Interviewer: The target is an Activator of Hsp90 ATPase homologue 1/2-like C-terminal domain-containing protein from unclassified Gemmatimonadota.

Target sequence: MSTRAESDVLVVRRLLPVPRQRVFAAWLDPESLARWMCPGQMTRATAEVDARVGGKFLIVMHHGDLSHEHRGEYLVIEPPSLLSFTWISAATDHQPTVVTVELQERGGGTELTLTHQRLPRARIGAHRSGWTDIVRKLEVELTASK

Starting antibody Fv: VH: QVQLVQSGAEVKKPGSSVKVSCKASGGTISNMVISWVRQAPGQGLEWMGWIRPLRGWINYAQKFQGRVIITADESSNTAYMELNSLKSEDTAVYYCAKNLGIYSGGGTVYGLLALEIWGQGTMVTVSS VL: DIVLTQTPLSLPVSLGDQASISCRSSQSSLESISSNYIHWYLQKPGQSPKLLIYKVSNRFSGVPDRFSGSGSGTDFTLKISRVEAEDLGVYFCSQNYLTYKYTFGAGTKLELK

Modelled complex:
């Protein structure tokens, strides 16, 4: 048996100083998504969302004239604690991957755990960096004045 | 400016089907979200479903799931709503309407925004 | 499921009166997303509905500034500062539940005394 790579699972965790209900809502609101769902130097996102189990979304991350499409389908919507959806883009080689967002109460705030499964191994590093930055921007969005 | 023109009034027998058309002008239907809403005589408004033709996304109200078929034909710039197994309580004016928001910029939610432009309505009467 | 309760069901007025129409949503557990998607329509006799206000308080293009919307949580209001004859008809509120469930209030008939 060859020594092949381990499973393609990514985990990002962050403690957010806001209640779960606010964190959960931000993941389903296209106006909110457009403000924080873009990593790094991307200047903005746009979002089209049908936020129901079996509903679809399209999130486009913009950098100048360049755009990067991310699409998927909601698998689980259980407010305020659990959200899961497929994630398909050029960066997933146009194959469905699965993102799960779990929210646990922690001392008046929220522990967010993002798990990204079925990623091609070569794509894990870029996605870890991207999701880490996106979740940091989510915290900024939710803690900005009001 | 966008306009929606619907097919004419229909009289139907119970158990039959009706297919109402909604032709768009002043815009391309693929770039729209089209909702269907009905209003029984002297009653309020009842949402039936929407279609996003560009993406092929369709959503039906639970009450009509299994009886309603909503489609769009880009070549004729026309949306359709077909209601099957008609009953007397299906007697109503049927409207198509364009959802606000696809043209208003980013962050817009499909099927959740207001209905900005309405067709003239199509009276469907179901009687024996 | 979301139920929108409008009060009053009938509102008799004289021209020039201020009018106020209430819309109360049964949905509170999905609060901030759903409550931001309250819309108001006017349907004149024999006509299709027309959009007046979207997302609680935004006047649609061409709607006179005598119309204003307000509210939060589960309680929403449409106000007409000075009723004109062209404002008579039935007013409906509507709400989007998340991204897929569209509901309407039963309507409020604005009519002359």
């Amino acid at each position: 048996m060859s020594t092949r790579a381990e499973s393609d699972v990514l985990v990002v965790r962050r403690l957010l100083p806001v209640p779960r209900q606010r964190v959960f809502a931000a993941w389903l609101d296209p106006e909110s998504l457009a403000r924080w769902m873009c990593p790094g130097q991307m200047t903005r996102a746009t979002a089209e969302v049908d936020a129901r189990v079996g509903g679809k979304f399209l999130i486009v991350m913009h950098h100048g004239d360049l755009s990067h499409e991310h699409r998927g389908e909601y698998l689980v919507i259980e407010p305020p604690s659990l959200l899961s959806f497929t994630w398909i883009s050029a960066a997933t080689d146009h194959q469905p991957t699965v993102v799960t967002v779990e929210l646990q109460e922690r001392g008046g705030g929220t522990e967010l755990t993002l798990t990204h499964q079925r990623l091609p191994r070569a794509r894990i590093g870029a996605h870890r960096s991207g999701w880490t930055d996106i979740v940091r921007k989510l915290e900024v969005e939710l803690t900005a004045s009001k | 400016q966008v306009q929606l023109v619907q097919s004419g009034a229909e009289v139907k027998k119970p158990g039959s089907s009706v297919k109402v058309s909604c032709k768009a002008s002043g815009g391309t239907i693929s770039n729209m979200v089209i909702s269907w809403v009905r209003q029984a005589p002297g009653q309020g408004l009842e949402w039936m479903g929407w279609i996003r033709p560009l993406r092929g996304w369709i959503n039906y109200a639970q009450k009509f799931q299994g009886r309603v078929i909503i489609t769009a034909d880009e070549s004729s710039n026309t949306a359709y709503m077909e209601l099957n197994s008609l009953k007397s309580e299906d007697t109503a004016v049927y409207y198509c309407a364009k959802n606000l928001g696809i043209y208003s910029g980013g962050g817009t939610v499909y099927g959740l925004l207001a209905l900005e432009i309405w067709g003239q309505g199509t009276m469907v009467t179901v009687s024996s | 499921d979301i139920v929108l309760t409008q009060t009053p069901l009938s509102l008799p007025v004289s021209l020039g009166d201020q009018a106020s129409i209430s819309c109360r949503s049964s949905q509170s557990s999905l609060e901030s997303i759903s409550s931001n998607y309250i819309h108001w329509y006017l349907q004149k006799p024999g006509q299709s509905p027309k959009l007046l206000i979207y997302k609680v308080s935004n006047r649609f293009s061409g709607v006179p500034d005598r119309f204003s919307g307000s509210g939060s949580g589960t309680d929403f209001t449409l106000k007409i500062s000075r009723v004109e004859a062209e404002d008579l008809g039935v007013y409906f509120c509507s709400q989007n539940y998340l991204t897929y469930k569209y509901t309407f209030g039963a309507g409020t008939k604005l009519e002359l005394k």

Designer: Every structure and effect here is computed, none measured.

Interviewer: Numbering each chain sequentially, the first trial makes heavy-chain R to H at position 55 and G to Y at 107, with light-chain Y to R at 37 and T to G at 99. What happens?

Designer: Predicted affinity falls, so the start remains the template. Y107 reaches target R44, T46 and H62, and R37 pairs with target D29. But H55 reduces a salt bridge with target E48 to a hydrogen bond, and G99 loses target V49, D50 and A51. The losses apparently outweigh the gains.

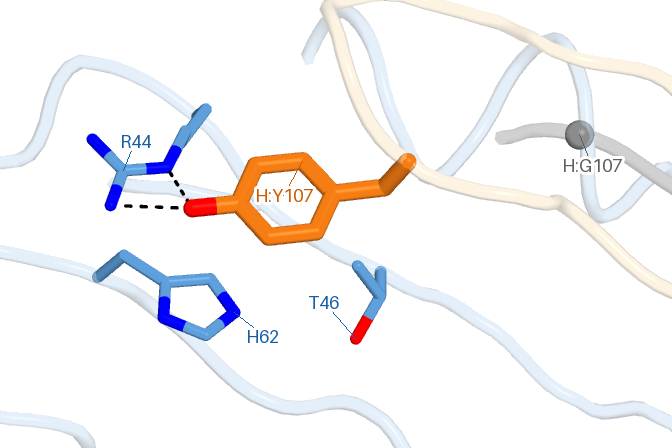
Heavy-chain G to Y at 107 beside target R44, T46 and H62, with the old side chain gray, the new orange and the target blue. The close-ups each come from a single predicted structure, whose polar contacts are dashed; the description keeps to bonds found in a majority of the models.

Interviewer: What about heavy-chain W to Y at 57 and Y to H at 110, with light-chain E to L at 31?

Designer: The predicted effect is strongly negative, and no reliable pose emerges. In the template, W57 lies against target E48, K56 and F57, and Y110 against E48. Smaller rings may cover that surface poorly.

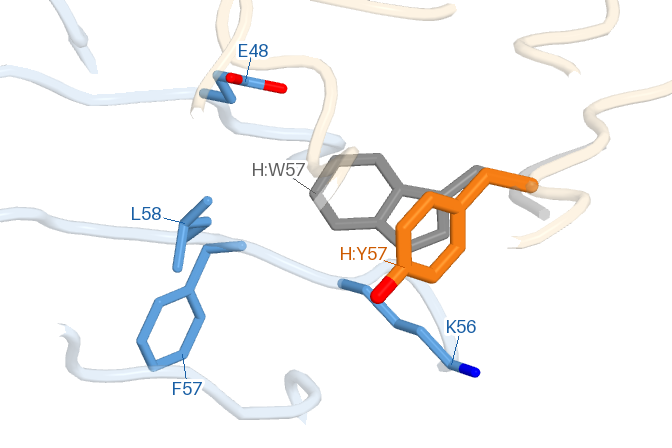
Heavy-chain W to Y at 57 with target E48, K56, F57 and L58.

Interviewer: And light-chain E to Y at 31 with K to P at 101?

Designer: The modelled interaction gets stronger, making this the template. Neither position holds a steady contact before or after. The pose shifts and light-chain T99 loses its hydrogen bonds to target D50 and A51, so the contacts don't explain the gain.

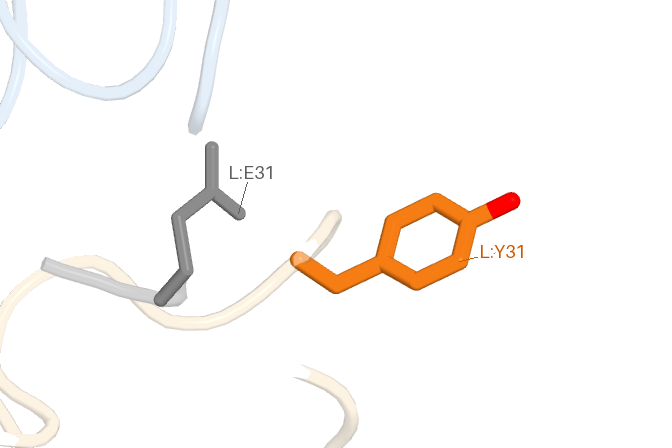
Light-chain E to Y at 31, with no target residue close enough to draw.

Interviewer: Next, heavy-chain R to W at 55 and G to H at 107, with light-chain L to M at 98?

Designer: That is computed to be very unfavorable, with uncertain docking. Tryptophan cannot reproduce R55's salt bridge to target E48, a plausible cause, though replacing L98 may also disturb packing against target L28.

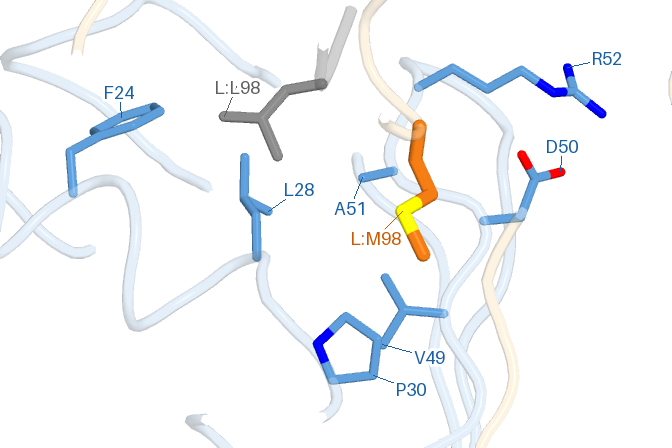
Light-chain L to M at 98 among target residues including F24, L28 and P30.

Interviewer: Heavy-chain G to N at 107 and light-chain Y to D at 37?

Designer: Predicted affinity falls, and the template stands. N107, like the glycine, only grazes the target. D37 loses tyrosine's hydrogen bond to target D29, and two acids near each other may repel.

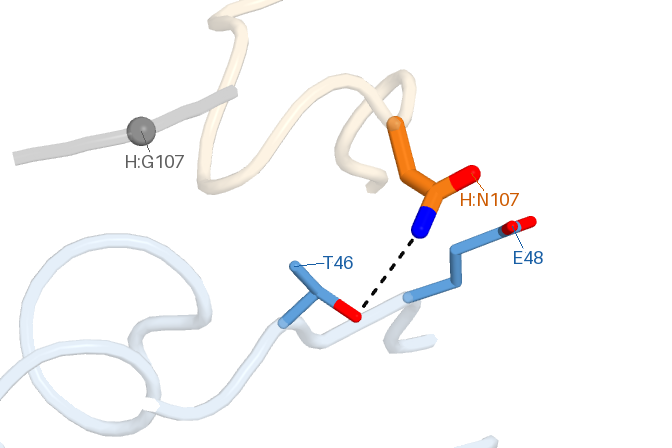
Heavy-chain G to N at 107 near target T46 and E48.

Interviewer: How about heavy-chain W to K at 50, G to Y at 106 and T to V at 108?

Designer: The modelled interaction gets much weaker, and the antibody has no dependable placement. W50 rests against target D50 in the template, while the other two merely brush the surface. Lysine offers a complementary charge, but perhaps the broad ring matters more.

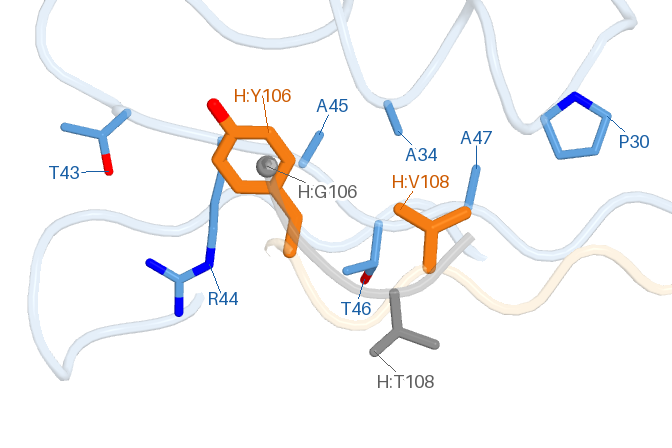
Heavy-chain G to Y at 106 and T to V at 108 near target R44, A45 and A47.

Interviewer: Now heavy-chain R to D at 52, I to P at 58, G to S at 106 and G to D at 107?

Designer: Predicted affinity falls sharply, leaving the pose unresolved. Aspartate replaces R52's salt bridge to target E48 with a like charge. Proline could also distort CDR-H2, so the blame cannot be separated.

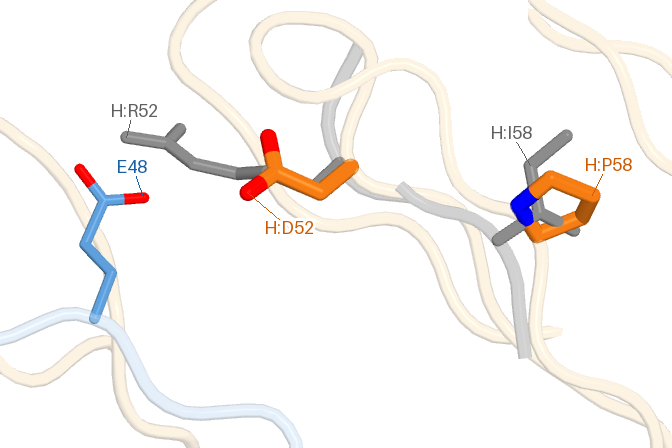
Heavy-chain R to D at 52 and I to P at 58 with target E48.

Interviewer: And heavy-chain R to G at 52, Y to F at 110, G to E at 111 and L to F at 115?

Designer: This is computed to be highly unfavorable, without a trustworthy complex. Glycine removes the same salt bridge. Phenylalanine could in principle keep Y110's packing on target E48 and backbone bond to A47, making position 52 the likelier culprit.

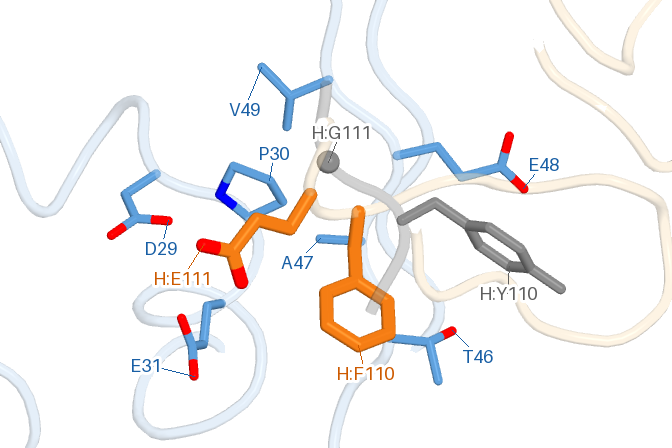
Heavy-chain Y to F at 110 and G to E at 111 near target P30, A47 and E48.

Interviewer: What of heavy-chain W to I at 57, N to D at 59 and Y to F at 110?

Designer: The predicted effect is heavily negative, and the binding mode is unclear. Isoleucine lacks W57's flat face, and D59 puts an acid where asparagine hydrogen-bonds to target D50. Either could hurt.

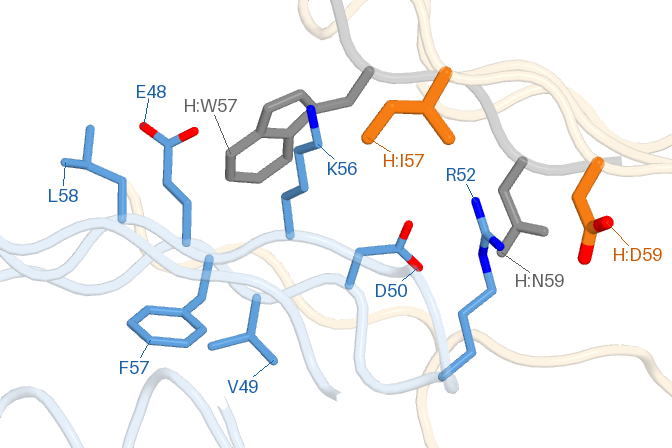
Heavy-chain W to I at 57 and N to D at 59 with target E48, D50, K56 and F57.

Interviewer: Then light-chain S to G at 32, N to T at 36 and Y to A at 102?

Designer: Predicted affinity rises, and all three enter the template. None of the new residues steadily touches the target, and of the old only S32 skims target Q21. Elsewhere, light-chain Y31 gains packing on target A25, S35 a hydrogen bond to D29, and K55 packing on E31. The smaller side chains may let the loops settle closer.

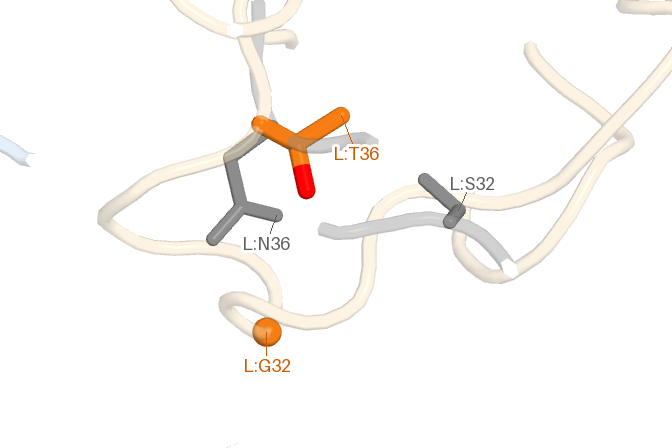
Light-chain S to G at 32 and N to T at 36, with no target residue within drawing range.

Interviewer: Heavy-chain R to K at 52, W to N at 57 and G to Y at 111, plus light-chain L to Q at 30?

Designer: The modelled interaction gets far weaker, with no convincing arrangement. Lysine keeps the charge facing target E48, but not arginine's forked tip. Asparagine probably cannot replace W57's broad packing, and L30's contact with target Q21 is also at stake.

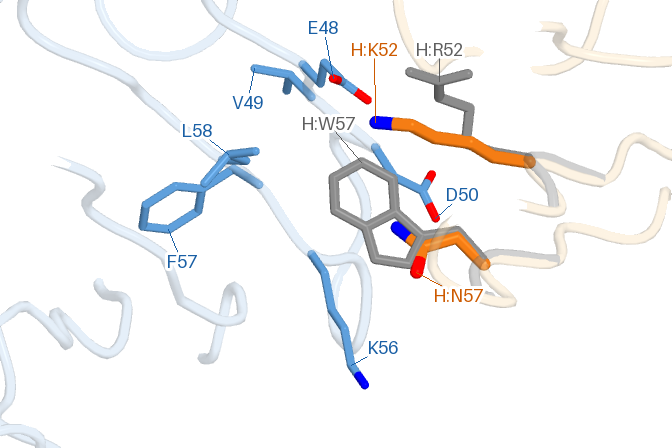
Heavy-chain W to N at 57 and R to K at 52 with target E48, K56, F57 and L58.

Interviewer: How do heavy-chain R to N at 55 and Y to V at 110 fare with light-chain L to Y at 30?

Designer: Predicted affinity falls steeply, and the pose is doubtful. Asparagine lacks the charge and reach that R55 uses on target E48 and L58. Valine also removes the ring lying against target E48 and V49.

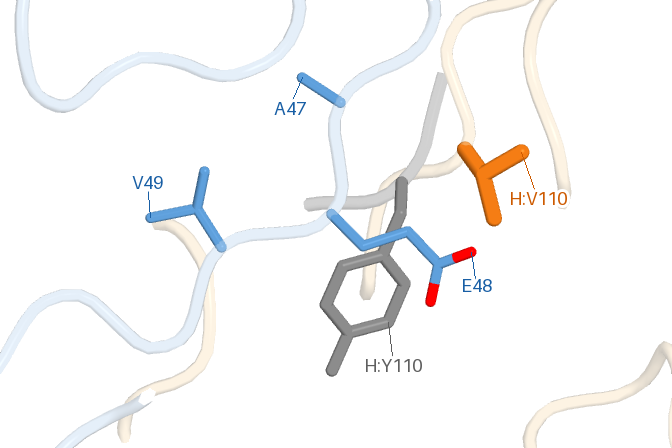
Heavy-chain Y to V at 110 beside target A47, E48 and V49.

Interviewer: And heavy-chain G to V at 107, Y to N at 110 and L to Y at 112, with light-chain S to N at 35?

Designer: This is computed to be favorable and becomes the template. N110 trades packing on target E48 and V49 for a hydrogen bond to target E31, so a ring there is dispensable. Y112 packs against target P30 and bonds to A51's backbone, where leucine scarcely met the target. N35 keeps the bond to target D29 and adds packing, while V107 makes no steady contact. The credit belongs to the set.

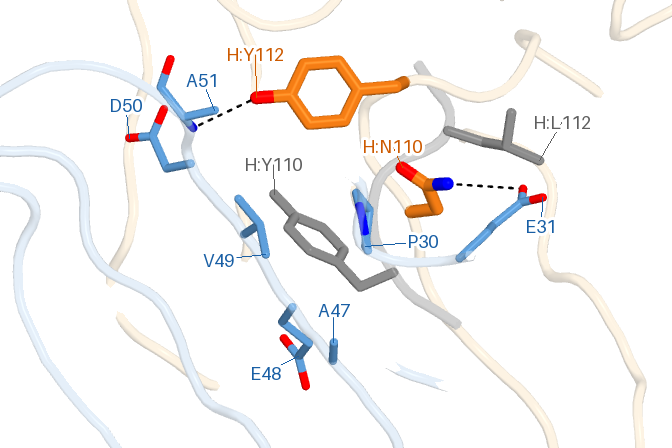
Heavy-chain Y to N at 110 and L to Y at 112 with target P30, E31, E48 and A51.

Interviewer: What about heavy-chain R to W at 52, I to V at 102 and V to Y at 109, with light-chain Y to W at 31?

Designer: The predicted effect is strongly negative. W31 extends its packing from target A25 to F24 and P79, and V102 and Y109 contribute little contact. However, W52 only leans on target E48, without a salt bridge, and heavy-chain Y112 moves from target P30 to D50. Extra aromatic surface seems not to repay the lost charge pair.

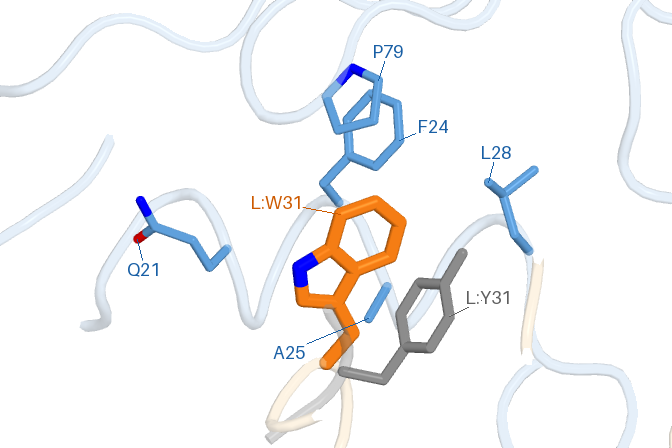
Light-chain Y to W at 31 with target Q21, F24, A25, L28 and P79.

Interviewer: Which design is best overall?

Designer: The template from trial 13, which also carries the substitutions from trials 3 and 10. Its predicted affinity is far above the start's, and its interface is confidently modelled.

Final sequence: VH: QVQLVQSGAEVKKPGSSVKVSCKASGGTISNMVISWVRQAPGQGLEWMGWIRPLRGWINYAQKFQGRVIITADESSNTAYMELNSLKSEDTAVYYCAKNLGIYSGGVTVNGYLALEIWGQGTMVTVSS VL: DIVLTQTPLSLPVSLGDQASISCRSSQSSLYGISNTYIHWYLQKPGQSPKLLIYKVSNRFSGVPDRFSGSGSGTDFTLKISRVEAEDLGVYFCSQNYLTYPATFGAGTKLELK

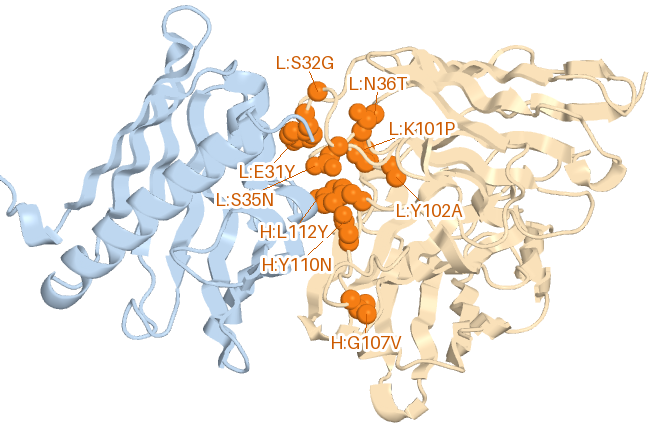
The final complex, with the target pale blue, the binder pale orange and side chains differing from the start as orange spheres.

Interviewer: What does this target want from a binder?

Designer: The predictions favor heavy-chain arginines at 52 and 55 facing target E48, tryptophans at 50 and 57 covering the strands around it, and a neutral hydrogen-bond partner at 59 for target D50. In CDR-H3, they favor a small polar residue at 110 for target E31 and tyrosine at 112 for P30 and A51.

On the light chain, they favor N35 and Y37 bonding to target D29, K55 pairing with target E31, and L30, Y31 and L98 packing against target P79, A25 and L28 respectively.

They disfavor placing acids opposite target D29, E48 or D50, and replacing those arginines or tryptophans, although these substitutions always come with others, so each individual role remains an inference.